Designing a minibinder against Chryseobacterium TraH

The target is the conjugal transfer protein TraH from Chryseobacterium.

Target sequence: MKKTILNSSILLVISFFLFSCKKPKISFDLAKQELTECSNYGLKEVTIDNDSIDKKGFAVELPIILKWEGNTPTPRKISFNNVLKYYKITKDGKRLVSLKLMKNASYKISYHIIGKQDTEIKVWTNKNGKIYKATNENCDER

Starting binder: NAFVLWAEANLRAMKRRARAGKGLDELLALVEELRRKVVAKFRARKISPEDYDALMGEIDELRALVEEERRRQEAAQ

All structures and effects on binding described here come from a prediction model, not from laboratory measurements.

The first mutant combines N10Q and L34M. The binder's N10, in helix 1, lies against target F58 and A59 and hydrogen bonds to the A59 backbone, while L34, in helix 2, touches F58. Computed binding goes down sharply, and the model cannot place the binder reliably. The longer glutamine may misalign the hydrogen bond, but methionine could also be responsible.

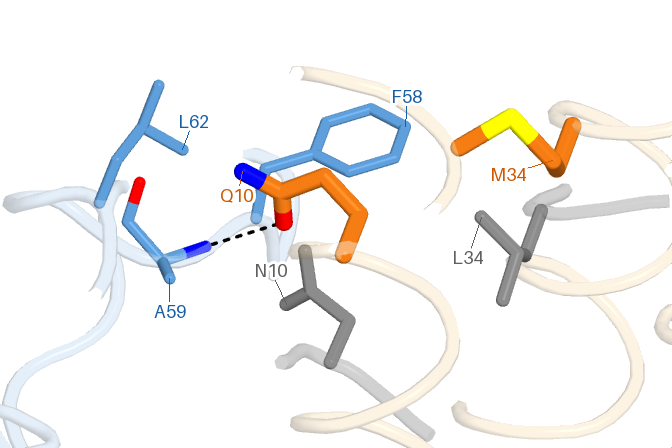
N10Q and L34M near target F58, A59 and L62, with old side chains in gray, new ones in orange and target residues in blue. Here and below, any dashes link polar atoms that lie close in one sampled model; the discussion ignores those that don't recur across predictions.

The starting design remains the parent for K37F, which replaces a helix 2 lysine resting on target F58. The mutant comes out behind in the prediction. The new ring still meets F58, but binder L5 loses contact with target P63. Perhaps the stiffer side chain shifts how the binder sits.

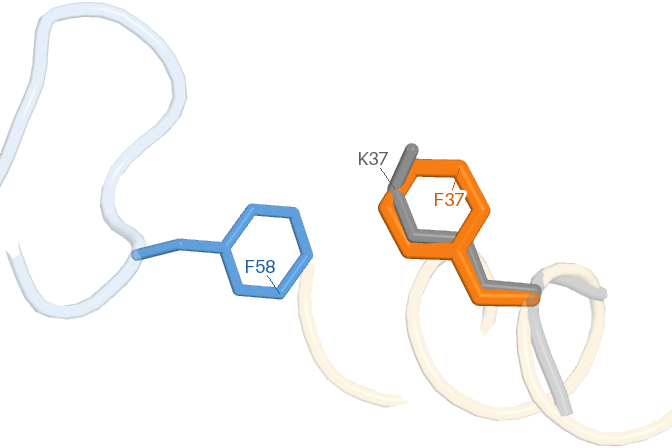
K37F beside target F58.

Next, R12K is paired with K37H. R12, in helix 1, forms a salt bridge with target D49, and K37 touches target F58. Predicted affinity is much lower, with no dependable binding geometry. Lysine keeps the charge but lacks arginine's reach and forked hydrogen-bonding tip. That may matter, though the histidine's effect cannot be separated out.

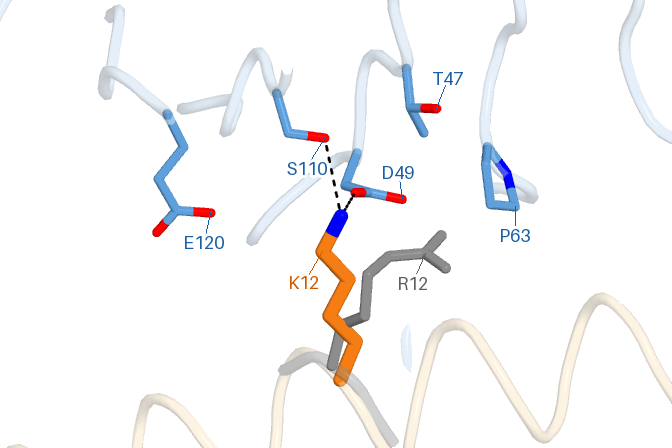
R12K with target T47, D49, P63, S110 and E120.

E33W replaces a helix 2 glutamate that lies along target F58. This mutant falls far behind the parent in the prediction, and its position on the target becomes uncertain. Tryptophan can stack with phenylalanine, but there is probably too little room for it here.

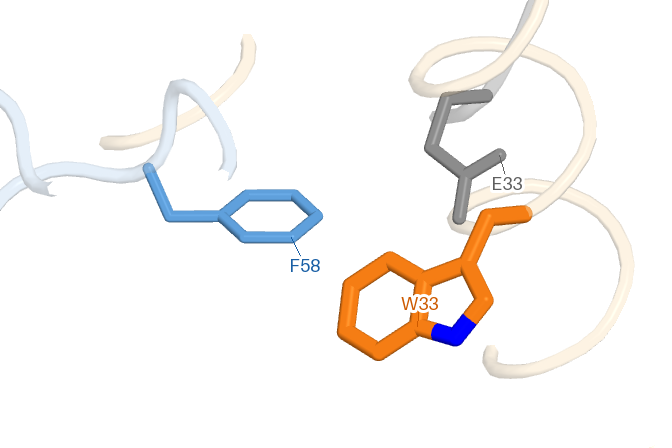
E33W next to target F58.

A2V and R17E both change helix 1, where A2 grazes target L62 and D92, and R17 only brushes target G57. Computed binding drops steeply, leaving no trustworthy complex. Such faint contacts do not explain the result, although reversing a charge could affect nearby acidic target residues.

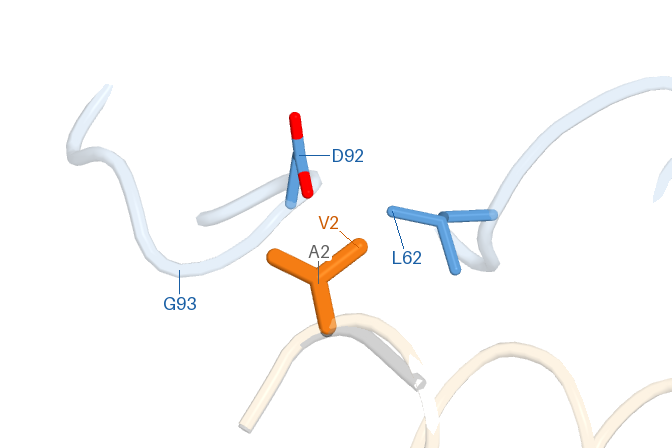
A2V, overlaid on the parent's pose, with target L62, D92 and G93.

M14A shortens a helix 1 side chain that touches target F58. It comes with R36E, at a helix 2 position with no consistent target contact. Predicted affinity is far lower, and the docking is unreliable. Lost hydrophobic packing and the charge reversal are both possible causes.

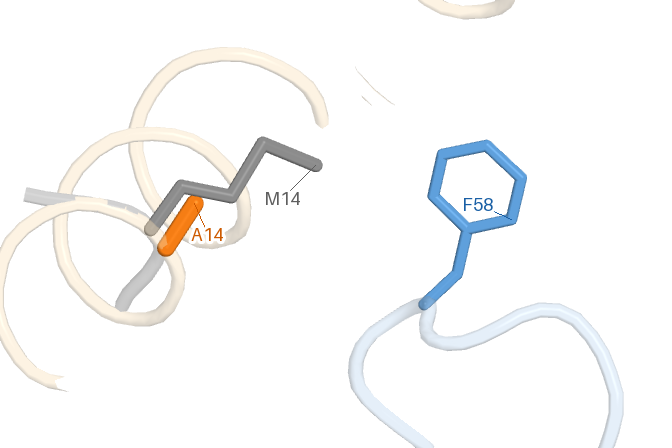
M14A near target F58.

L30F changes a helix 2 leucine that sits against target G57 and F58. In the prediction it comes out well behind, without a convincing bound arrangement. The side chain is still hydrophobic, so the likely difficulty is fitting a broad, rigid ring against this loop.

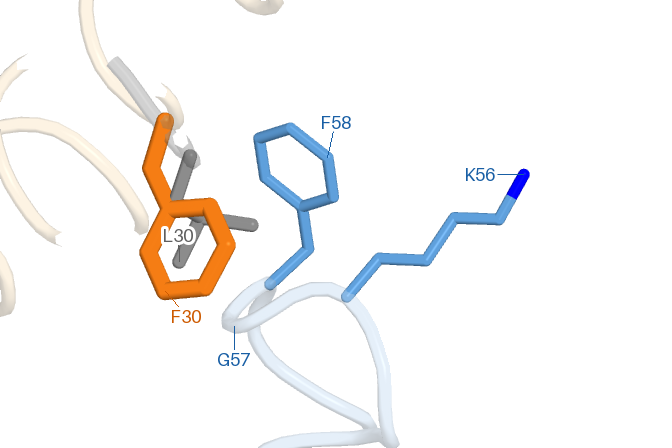
L30F with target K56, G57 and F58.

A2S is combined with M56L. Binder A2 has only glancing contact with target L62 and D92, and binder M56, in helix 3, has no regular contact at all. Computed binding goes up, and this mutant becomes the parent. S2 now hydrogen bonds to D92, while L56 stays clear of the target. A small hydroxyl suits the neighboring carboxylate, though leucine might also help through the binder's fold.

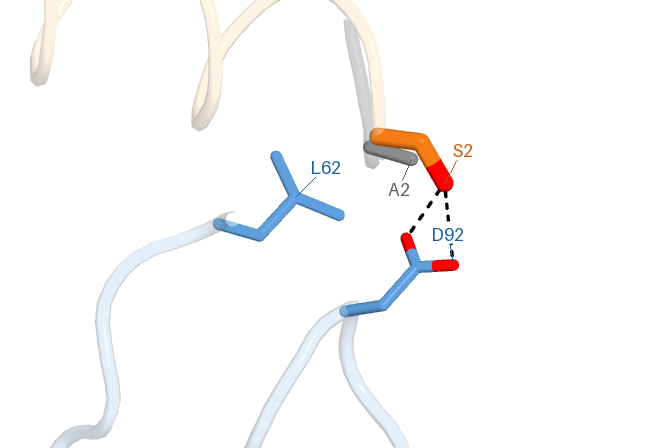
A2S beside target L62 and D92.

On this parent, R12M removes the charge that pairs with target D49, and E33D shortens the acid lying on target F58. Predicted affinity is much lower, and the model finds no clear placement. Methionine cannot form the salt bridge, while aspartate has less reach and is less favorable in helices, so either could contribute.

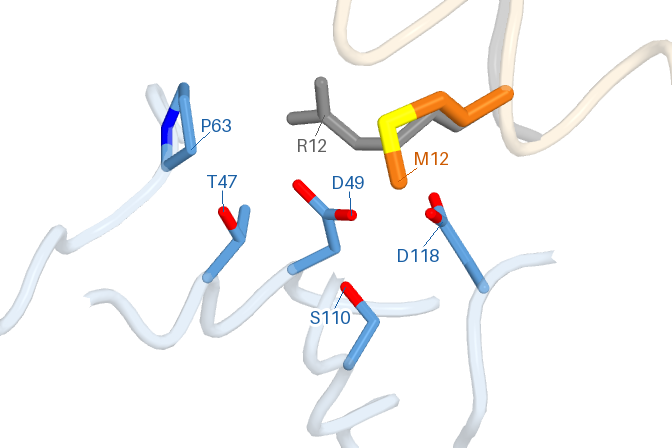
R12M, overlaid on the parent's pose, with target T47, D49, P63, S110 and D118.

L30M alters the leucine against target G57 and F58. It comes out ahead in the prediction and is carried forward. M30 touches the same residues, while binder A9 loses contact with target P63, and binder M14 and L34 lose contact with F58. The contacts alone do not explain the gain. A flexible, unbranched chain may follow the loop better than leucine or phenylalanine does.

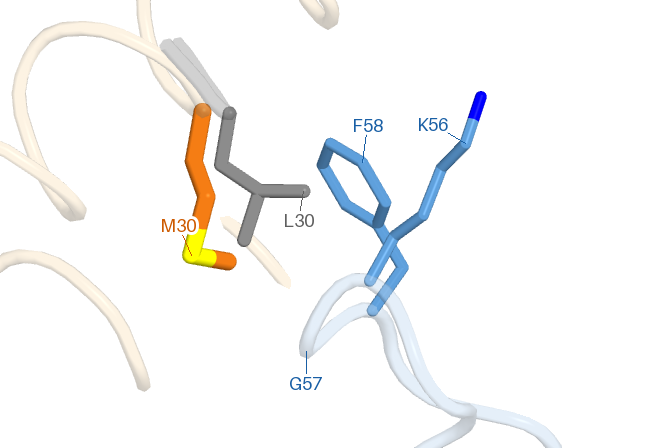
L30M with target K56, G57 and F58.

The next mutant carries R16H and M30F. R16, in helix 1, forms salt bridges with target D49 and E120 and lies against E120 and the like-charged K108, all on strands. M30 touches target G57 and F58. Computed binding goes down a long way, with no reliable pose. Histidine is short and mostly neutral, and phenylalanine at 30 has already fared poorly alone, so both are suspect.

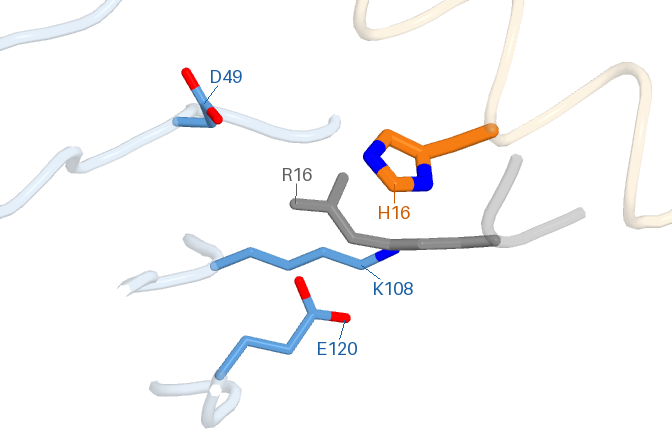
R16H with target D49, K108 and E120.

R16W, on its own, replaces the arginine bridging target D49 and E120. The mutant lands far behind in the prediction and cannot be docked with any certainty. Tryptophan offers plenty of packing surface but no charge, which suggests that bulk cannot stand in for the salt bridges.

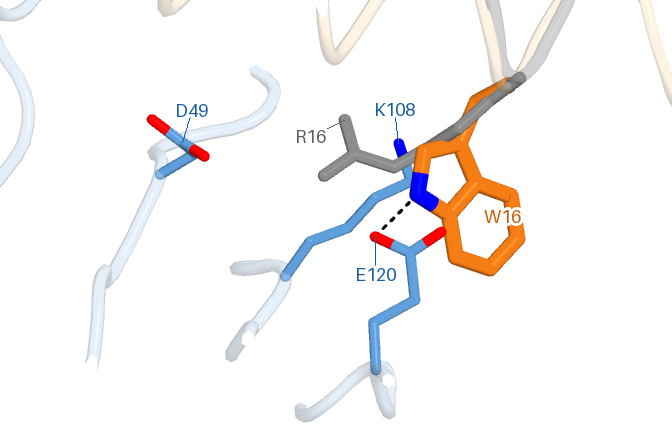
R16W with target D49, K108 and E120.

R16H is then tested alone, changing the same partner of target D49 and E120. Predicted affinity is again much lower, and the complex is poorly defined. The histidine is therefore enough for a large loss without M30F, probably because it supplies neither the reach nor a steady positive charge.

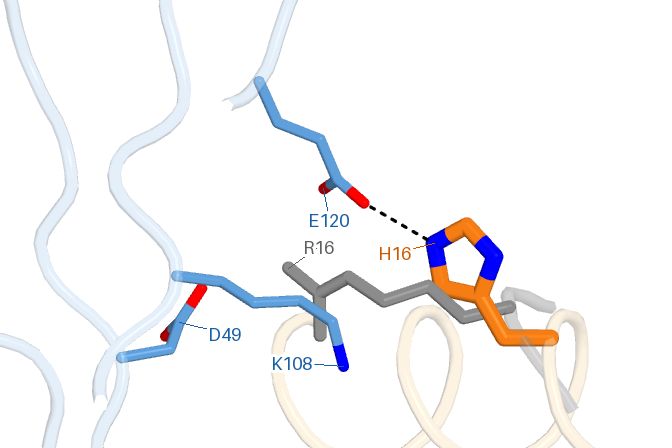
The single substitution R16H with target D49, K108 and E120.

A13Q, in helix 1, comes with P49E, in helix 3 of the binder. Neither original residue makes lasting contact with the target. Computed binding goes up, making this the new parent. Q13 hydrogen bonds to the backbone of target G57, while E49 makes no steady contact. Glutamine appears long enough to reach a loop that alanine cannot, although replacing the proline may contribute indirectly.

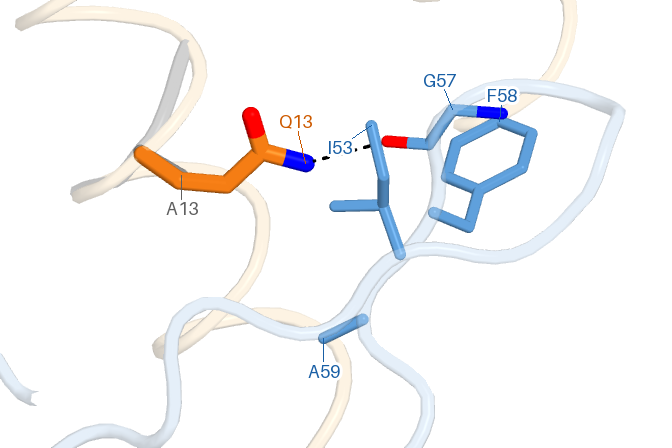
A13Q with target I53, G57, F58 and A59.

R16H is tried on this updated parent, where R16 still pairs with target D49 and E120. The mutant comes out far behind in the prediction, with no settled binding mode. The added Q13 hydrogen bond apparently cannot make up for losing the arginine.

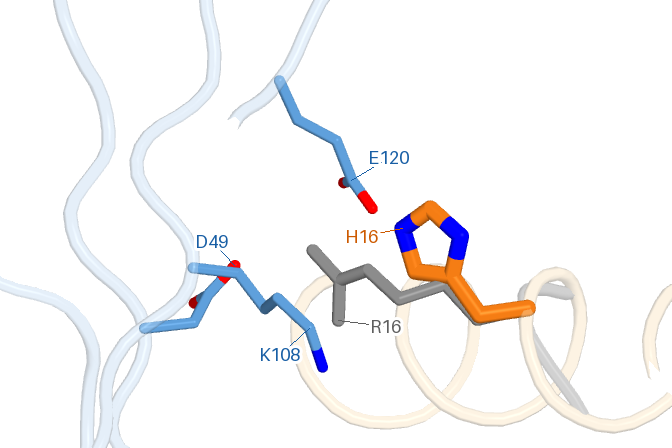
R16H, overlaid on the parent's pose, with target D49, K108 and E120.

R16D and M30Y change the arginine between target D49 and E120 and the methionine on target G57 and F58. Predicted affinity is far lower, and the model offers no credible placement. Aspartate would face the target's acids with a like charge, and tyrosine puts another ring at 30. Both fit the earlier losses, but their shares are unknown.

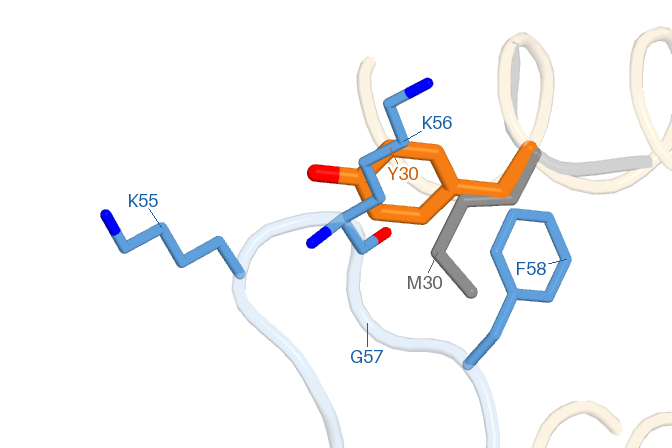
M30Y, overlaid on the parent's pose, with target K55, K56, G57 and F58.

The best design carries A2S, A13Q, L30M, P49E and M56L. Its predicted affinity is much higher than that of the starting binder, and its interface is modelled with confidence.

Final binder: NSFVLWAEANLRQMKRRARAGKGLDELLAMVEELRRKVVAKFRARKISEEDYDALLGEIDELRALVEEERRRQEAAQ

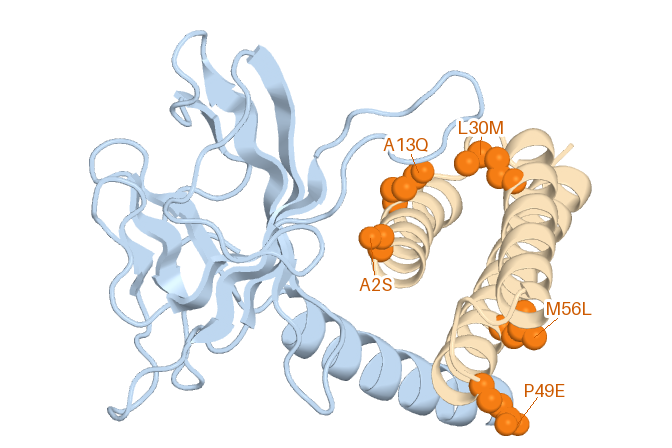
The final complex, with the target in pale blue, the binder in pale orange and side chains that differ from the start as orange spheres.

Against this target, the predictions favor a binder that pairs with the acidic strand residues and fits closely around the F58 loop. On the strands, that means a long, positive side chain at binder position 16, where arginine reaches target D49 and E120 despite the nearby K108. Binder R12 also pairs with D49 and looks worth keeping, though it is never changed alone.

At the loop, binder W6 and N10 touch target F58 and hydrogen bond to the A59 backbone, with W6 also meeting L62. Binder L5 supplies hydrophobic contact with target P63 and also touches D92. Position 30 does best with a flexible methionine against G57 and F58, and binder E33 lies on F58 while forming a salt bridge with target K56 in the final design. A small hydroxyl at 2 for target D92 and a longer amide at 13 for the G57 backbone also appear favorable, though each arrives with a second substitution.

The predictions argue against giving up arginine at 16 and against putting phenylalanine at 30 or 37 or tryptophan at 33. Target F58 may look like an invitation for more aromatic packing, but helix 2 fares better in the model with slender, flexible side chains beside it.